The target is a dirigent protein from the Panicoideae, a subfamily of grasses, and the sequence may cover just one domain of it. Its site spans several strands and their neighbouring loops.

Target sequence: MASEKGAYFEISTVTMPQKEVRMTLYVHQVVSGAKKNQQVVVPKQPIGFGVIAANDWTVFDGTGTGANLVGNARGMHLCGAMNGETWNIYFDLIFNNGRFKGSSLKLLGSIGPAEGEWAIVGGTGEFSLAQGVVAYKKVQDSDGTNIRELKFRVFYTPLKA

Starting binder, a 71-residue minibinder: HRRFSSMSEMLLAMFMDMLQDMEEQYEAMMEEMEKGGPTPEQREQLEQMQEQIEYYREMLEDYIEENGLDR

Backbone model:
Amino acid sequence: MASEKGAYFEISTVTMPQKEVRMTLYVHQVVSGAKKNQQVVVPKQPIGFGVIAANDWTVFDGTGTGANLVGNARGMHLCGAMNGETWNIYFDLIFNNGRFKGSSLKLLGSIGPAEGEWAIVGGTGEFSLAQGVVAYKKVQDSDGTNIRELKFRVFYTPLKA
Amino acid sequence: HRRFSSMSEMLLAMFMDMLQDMEEQYEAMMEEMEKGGPTPEQREQLEQMQEQIEYYREMLEDYIEENGLDR
């Protein structure tokens, strides 16, 4: 059966090529000061496990003064380890500029002290049906500002809008 | 040699910023109430806010001491 229809639905079999993109981006976390881009929204006593911060972290295509802002990692991070050593992330990575403008990636995972991976569990726009992995590594940490290098492997099946 | 901030250092920075925001809100509220004089309800609100600020300040002081962050 190539298709099936009902009163409110149509089921069909499709074949669509999958694309892979590899990209390296740099996300900036600023916890205080004029460029602060996050806020504690659920404090806890004792400080640690169960703390939630909301974030609107900026994402650049490189380092230094020539780097372009290409998007934002918006959402929250939760201190979900009872020993206080990791944060669970729940990010909507939105592309506001450049090649993927208007698309998003949905990221889940955790952050340890230096490096690790996040899962790509979905996307929108050109990144429809996305899955994959982000390898993160902290590359700068000074004065409440953290920069992480994000190396993406995104597998996706673009759908026409 | 250089190392990245610990999780306790990051949590301290996040909570210090939160406390600073609370203190700024308290001061702004005090300034507005002094223009017209505080009502009993406004005075009670200021007292509750100050108690909350003191609570978090003490919590942060304990956290700093417990994690050796007071150098």
């Amino acid at each position: 059966m190539a298709s099936e229809k009902g009163a409110y639905f149509e089921i069909s079999t499709v074949t669509m090529p999958q694309k892979e993109v590899r990209m390296t981006l740099y996300v900036h976390q600023v916890v205080s000061g004029a460029k602060k881009n996050q806020q504690v929204v659920v404090p806890k006593q004792p400080i640690g496990f169960g703390v939630i911060a909301a974030n609107d972290w900026t994402v650049f295509d490189g380092t230094g003064t020539g780097a372009n802002l290409v998007g934002n990692a918006r959402g929250m991070h939760l201190c979900g380890a009872m020993n206080g050593e990791t944060w669970n992330i729940y990010f909507d990575l939105i592309f506001n500029n450049g090649r993927f403008k208007g698309s998003s990636l949905k990221l889940l995972g955790s952050i340890g002290p230096a490096e690790g991976e996040w899962a790509i569990v979905g996307g929108t726009g050109e990144f429809s049906l996305a899955q994959g992995v982000v390898a993160y590594k902290k590359v700068q940490d000074s004065d409440g500002t953290n920069i992480r290098e994000l190396k993406f492997r995104v597998f996706y099946t673009p759908l026409k809008a | 040699h250089r190392r990245f901030s610990s999780m306790s250092e990051m949590l301290l920075a996040m909570f210090m910023d939160m406390l600073q925001d609370m203190e700024e809100q308290y001061e702004a509220m005090m300034e507005e109430m002094e223009k017209g004089g505080p009502t009993p309800e406004q005075r009670e609100q200021l007292e509750q806010m100050q108690e909350q600020i003191e609570y978090y300040r003490e919590m942060l002081e304990d956290y700093i001491e417990e994690n050796g962050l007071d150098r």

At the start, the binder's first helix lies across target V31, V40, I47 and W87, and its second meets the target loop from P43 to I47. All structures and outcomes here are computed, not measured. Each step changes the binder and compares it with the reference, the best design so far.

Does M14->L enhance affinity over the reference? No, predicted affinity is diminished. M14, in the first helix, rests against target V31, V40 and W87. With leucine the binder cannot be placed reliably, so there are no new contacts to explain the loss. Methionine stays.

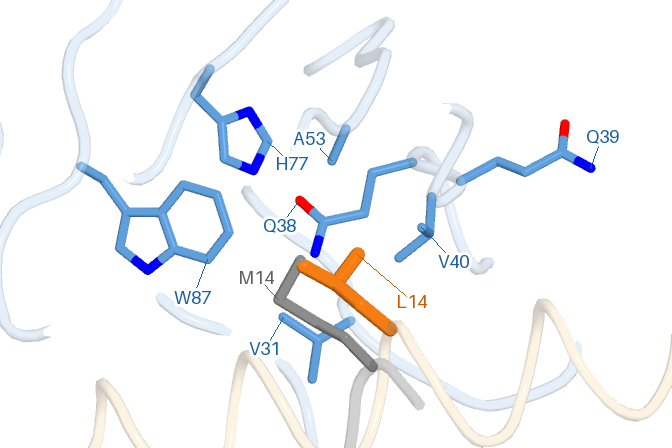
M14->L near target V31, V40 and W87, with the old side chain gray, the new one orange and target residues blue. In every panel, a dashed line is a polar contact in that particular model; only those that persist from model to model count as bonds in the text.

What does M10->S do to recognition of the target? Predicted recognition looks essentially the same. M10, a turn earlier in the helix, leans on target V31, whereas the small serine only grazes target W87. Methionine seems to contribute little here, and the reference stands.

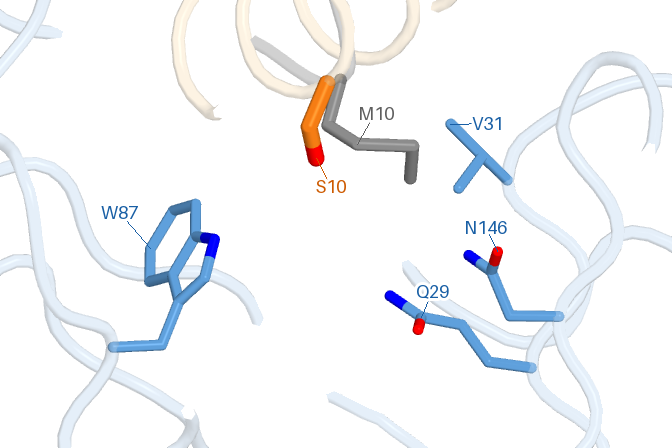
M10->S with target Q29, V31 and W87.

Is M10->Y a neutral change for binding? No, it is predicted to be highly beneficial. Tyrosine keeps the contact with target V31, adds packing against H77 and W87, and hydrogen-bonds to Q29, Q38 and H77. A ring tipped with a hydroxyl probably suits this spot, where nonpolar surface adjoins polar side chains. Although binder F4 and S5 lose contacts around target D141, this design becomes the reference.

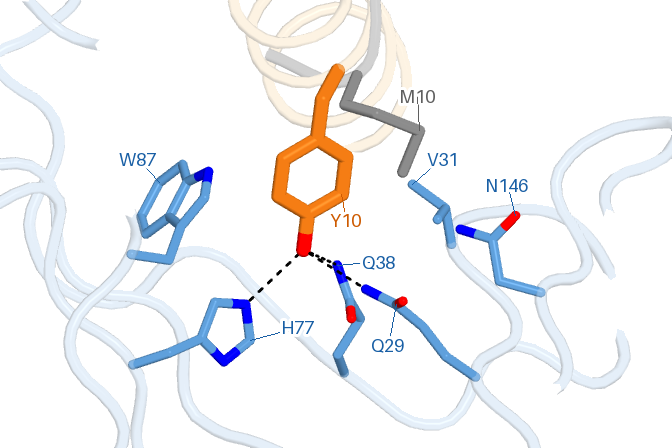
M10->Y with target Q29, V31, Q38, H77 and W87.

M14->L, now alongside Y10: keep or toss? Either, as predicted binding is unaffected. Methionine here touches target V40, A53 and W87, and leucine retains V40 and W87. The change that hurt earlier is now tolerated, perhaps because Y10 anchors the helix. The reference keeps M14.

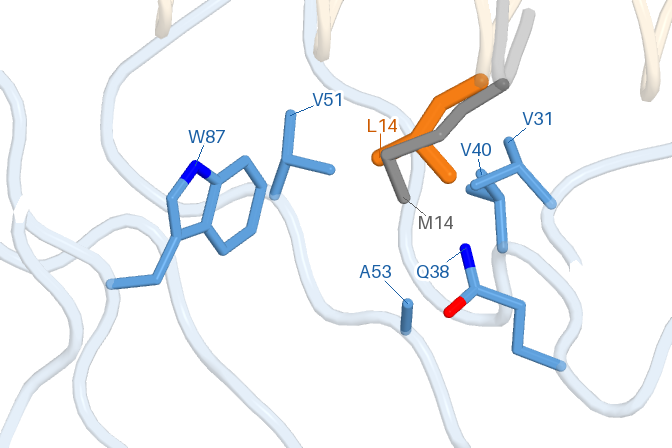
M14->L with target V40, A53 and W87.

Do M7->H, Y10->H and L11->V together favour binding or disfavour it? They strongly disfavour it in the prediction. In the reference, binder M7 lies along target G84 to W87, Y10 makes its hydrogen bonds, and L11 sits against target I47, V51 and W87. The variant has no dependable pose and is dropped. Disturbing so much packing around W87 may be the cause, but no single change can be blamed.

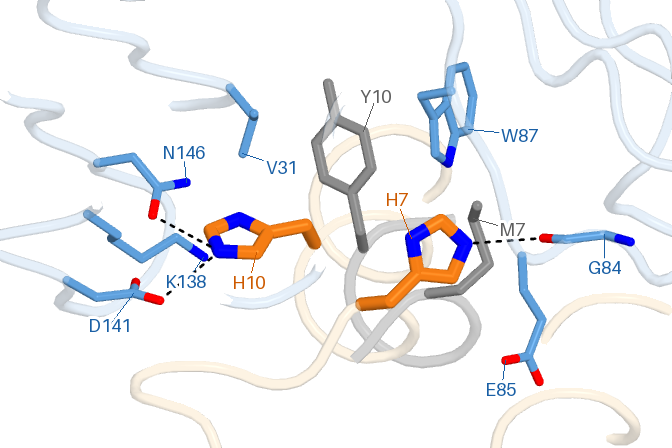
Y10->H and M7->H with target V31, G84, E85 and W87.

Does E61->A reduce binding? No, predicted binding holds. This position in the second helix makes no lasting contact with the target as either residue, which probably explains why the charge is dispensable. The reference is unchanged.

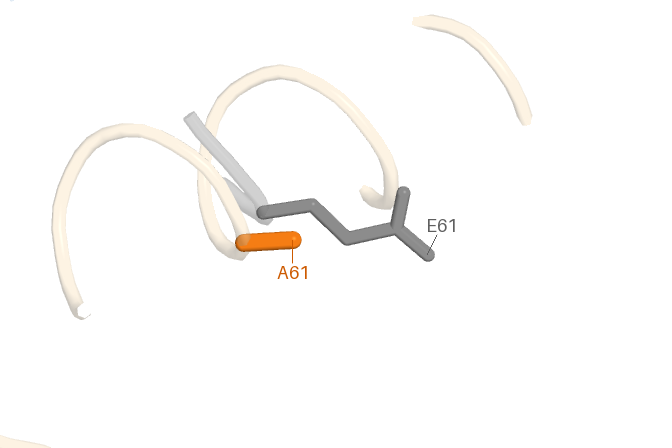
E61->A, with no target residue close enough to draw.

Does the Y56->D variant have higher affinity than the reference? No, its predicted affinity is lower. Y56, in the second helix, packs against target P43, and aspartate trades this for a hydrogen bond to target Q45. Aromatic rings stack well on proline, and an exposed polar bond is probably poor compensation. The change is discarded.

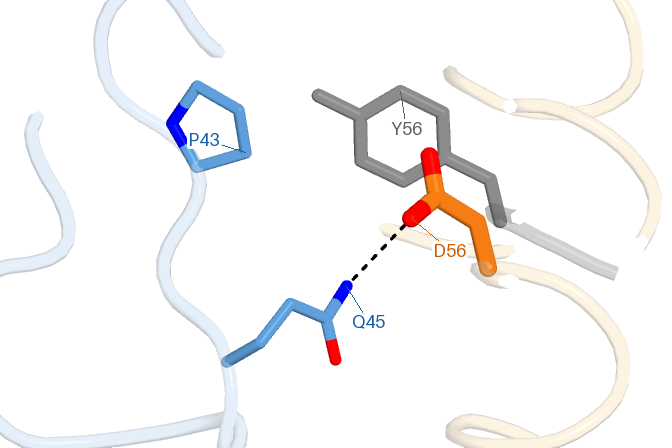
Y56->D with target P43 and Q45.

How does Y63->H affect recognition? It looks much the same in the model. Both rings, further along the second helix, rest on target I47, so the smaller one appears sufficient. The reference retains tyrosine.

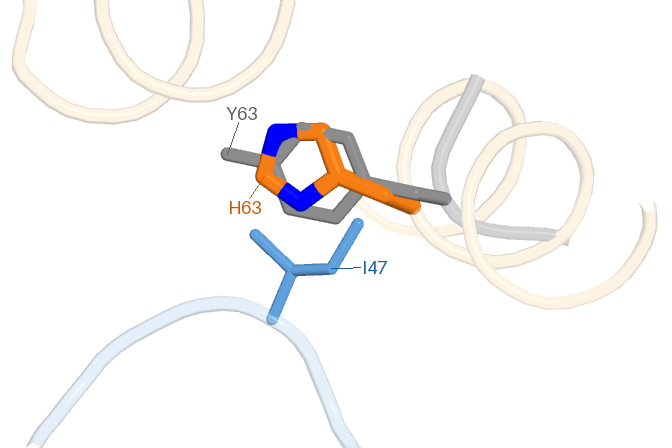
Y63->H with target I47.

Is the combination of M14->I, F15->Q and Y56->M neutral? No, it is predicted to be severely detrimental. Isoleucine keeps M14's contacts with target V40 and W87 and swaps A53 for I47. F15 covers target V40, P43, I47 and V51, of which glutamine retains only I47, while methionine at 56 lets go of P43. Taking both aromatic rings off this nonpolar patch is a plausible cause, though the changes cannot be separated. None is kept.

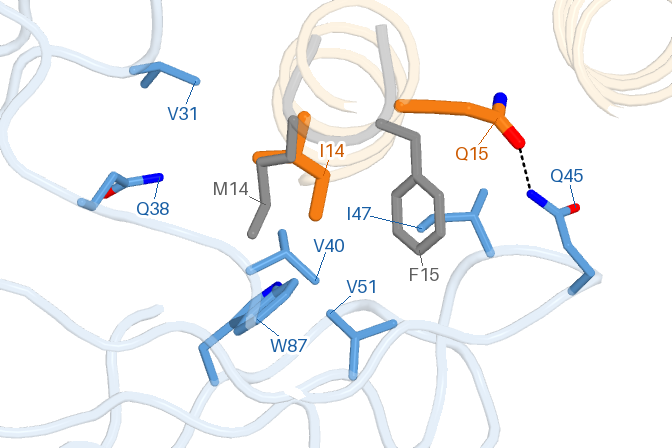
M14->I and F15->Q with target V40, I47, V51 and W87.

Y10->V: keep or toss? Toss, because predicted binding worsens. Valine only brushes target W87 and has neither the reach nor the hydroxyl to bond with Q29, Q38 and H77. Binder F4 picks up target A114, K138 and D141, apparently without making up the loss. Nonpolar character alone seems insufficient at position 10.

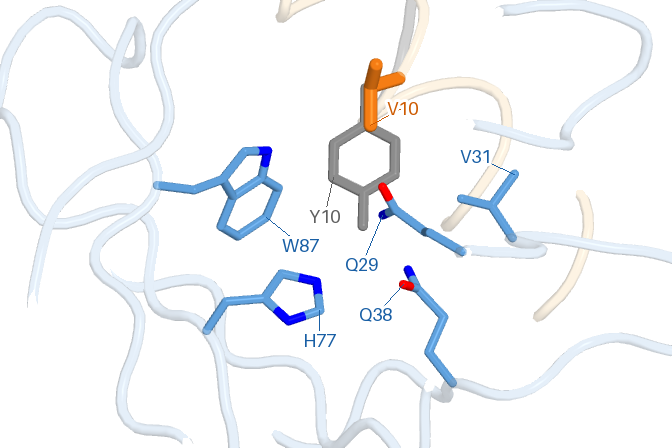
Y10->V with target Q29, Q38, H77 and W87.

Does Y56->W favour binding or disfavour it? The prediction is that it favours it. Tryptophan keeps tyrosine's contact with target P43 and extends to K44, although binder M59 slips off target I47. The broader ring probably covers more of the loop, which fits the earlier loss with aspartate. This design is the new reference.

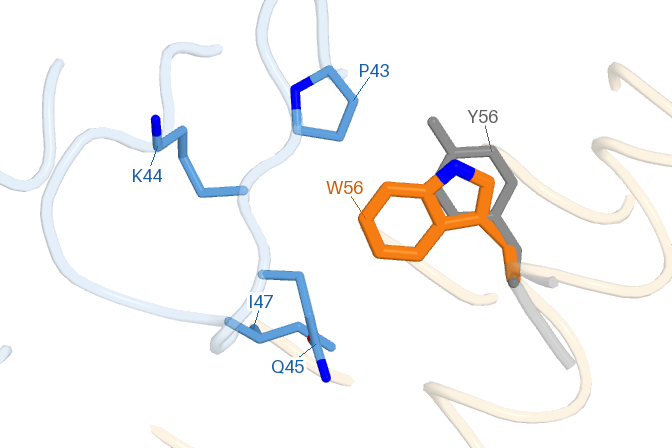
Y56->W with target P43, K44 and Q45.

Does M14->L reduce binding with W56 in place? No, computed binding holds. Both side chains contact target V40 and W87, and binder W56 also reaches target Q45 in the variant. Leucine again seems an adequate substitute when Y10 is present, but it offers no gain and M14 remains.

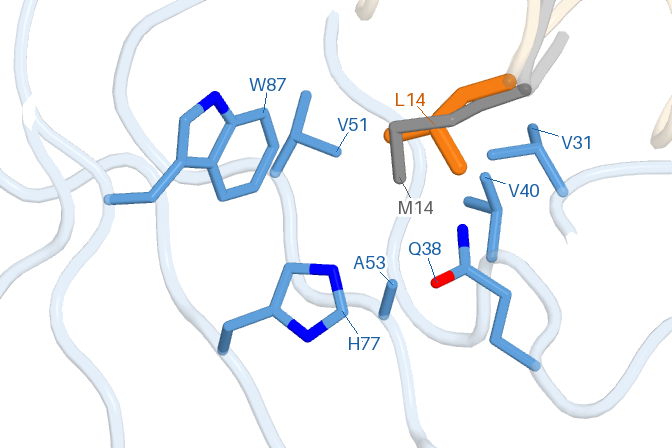
M14->L with target V40, V51 and W87.

Does L11->N enhance affinity? No, predicted affinity falls. Leucine nestles among target I47, V51 and W87, whereas asparagine hydrogen-bonds to W87 and the backbone of G84. Binder M7 also loses target G84 and T86. The new bonds probably cannot repay the lost hydrophobic packing and the cost of stripping water from an amide. Leucine stays.

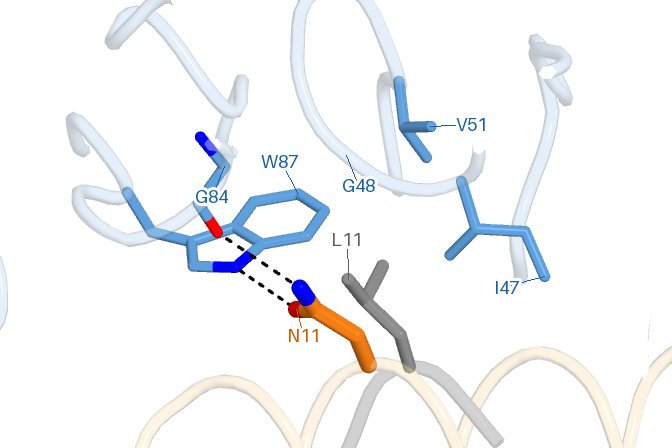
L11->N with target I47, V51, G84 and W87.

What do S5->T, Q50->K and M59->A together do to recognition? Predicted recognition improves. In the binder's opening loop, S5 has no steady contact in the reference, but threonine hydrogen-bonds to target D141, including through backbone. Neighbouring F4 settles against target A114, K138 and D141. In the second helix, position 50 stays clear of the target, and alanine at 59 only skims target Q45 and I47, where methionine packed on Q45. No change can be credited alone, and all three enter the reference.

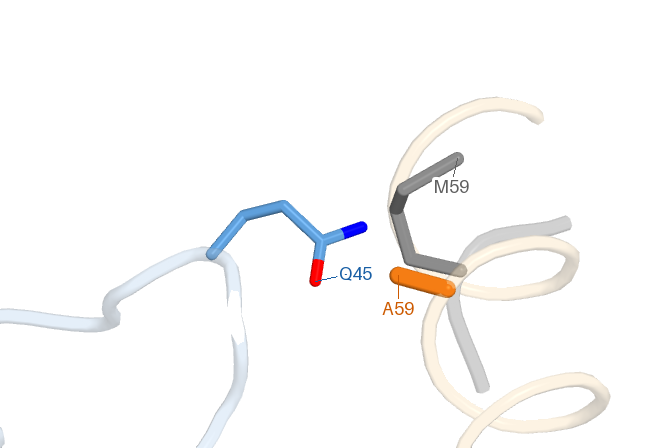
M59->A with target Q45.

Is L12->A a neutral change? Yes, it is predicted to be neutral. Although it follows L11 in the first helix, position 12 has no persistent target contact before or after, so its bulk seems unimportant to the interface. The reference stands.

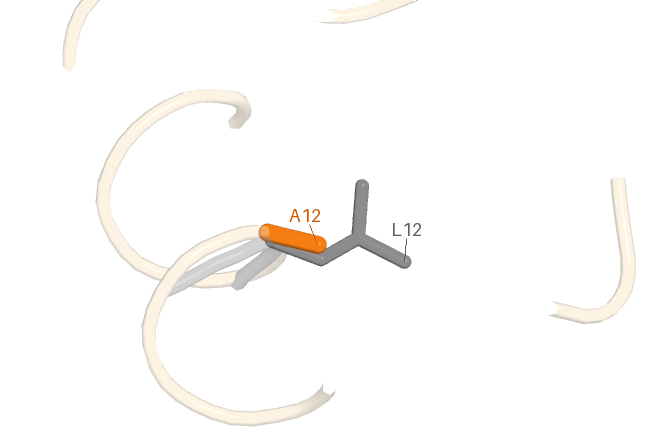
L12->A, with no target residue near enough to show.

Y63->H on this reference: keep or toss? Either, since modelled binding is unaffected. Histidine again takes over tyrosine's contact with target I47, which binder A59 now packs against too. The hydroxyl appears unnecessary, though Y63 is carried forward.

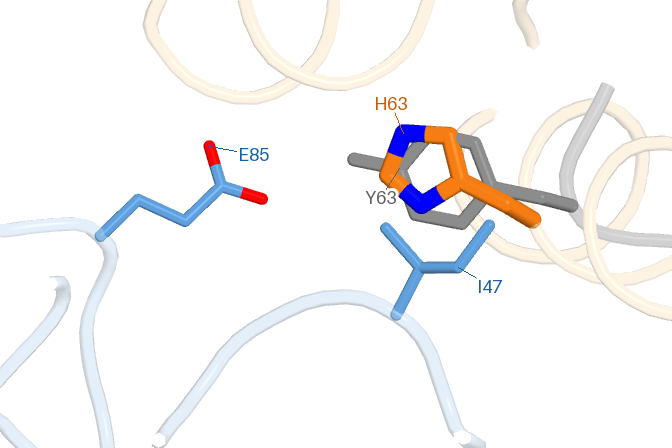
Y63->H with target I47 and E85.

Do L11->I, A59->G and L60->D favour binding or disfavour it? Together they heavily disfavour predicted binding. Isoleucine keeps leucine's contact with target W87 but loses I47 and V51. Position 59 still only grazes target Q45 and I47, and position 60 only I47. The lost packing may matter, glycine may loosen the second helix, and aspartate brings charge near a nonpolar residue. These possibilities cannot be told apart, and the set is dropped.

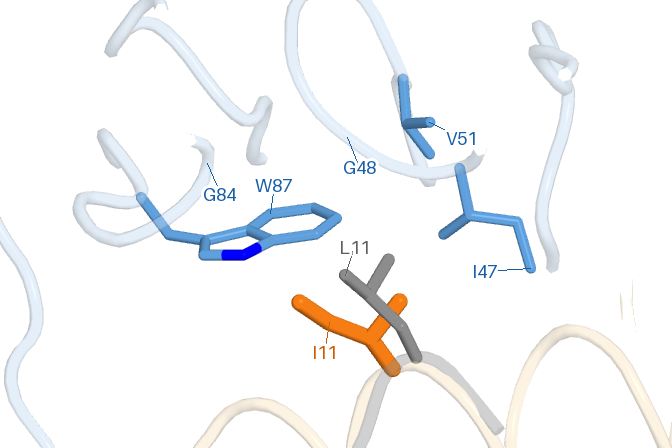
L11->I with target I47, V51 and W87.

Does F4->P reduce binding? No, predicted binding holds. Proline gives up phenylalanine's contacts with target A114, K138 and D141, and binder T5 loses its hydrogen bonds to D141. These loop contacts therefore seem to count for little, which cautions against crediting them for the gain that came with T5. The reference keeps F4.

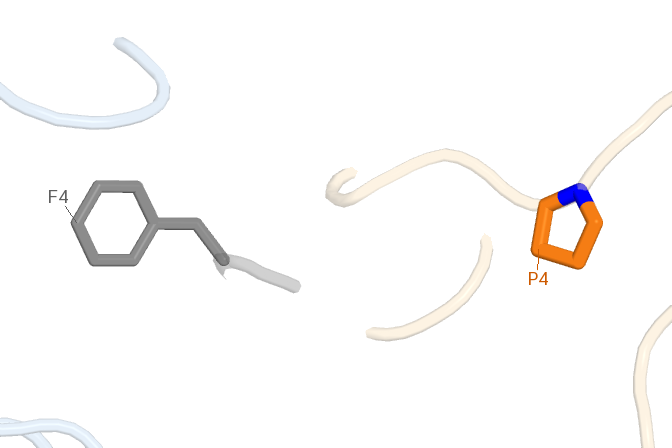
F4->P, with the old binder laid onto the new pose and no target residue close enough to draw.

The best design overall carries S5->T, M10->Y, Q50->K, Y56->W and M59->A. It is predicted to bind far better than the start, with a confidently modelled interface.

Final binder: HRRFTSMSEYLLAMFMDMLQDMEEQYEAMMEEMEKGGPTPEQREQLEQMKEQIEYWREALEDYIEENGLDR

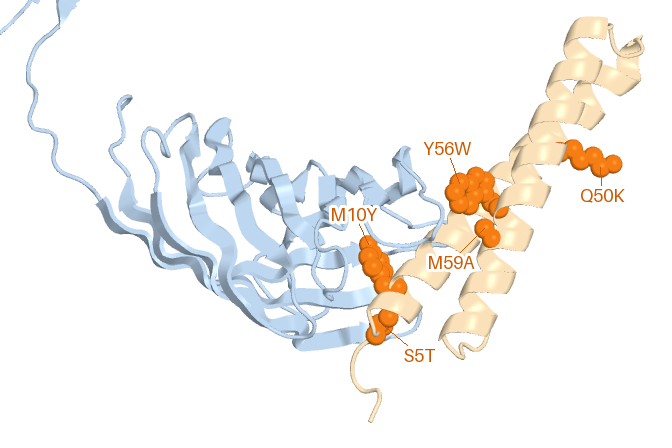
The final complex, with the target pale blue, the binder pale orange and side chains that differ from the start as orange spheres.

The predictions favour a first helix anchored by tyrosine at binder position 10, packing on target V31 and W87 while bonding to Q29, Q38 and H77. They favour leucine at 11 against target I47, V51 and W87, and a large aromatic at 56, with tryptophan the best tried, over target P43 to Q45. Binder M7, F15 and M18 add nonpolar packing, and D17 and D21 form salt bridges with target K36, though none of these is tested alone.

Binder position 14 accepts methionine or, with Y10 present, leucine, and 63 accepts tyrosine or histidine. Positions 4, 12 and 61 tolerate the replacements tried. What the predictions discourage is a small side chain at 10, or trading the packing at 11 or 56 for a short polar residue, even one that makes new hydrogen bonds.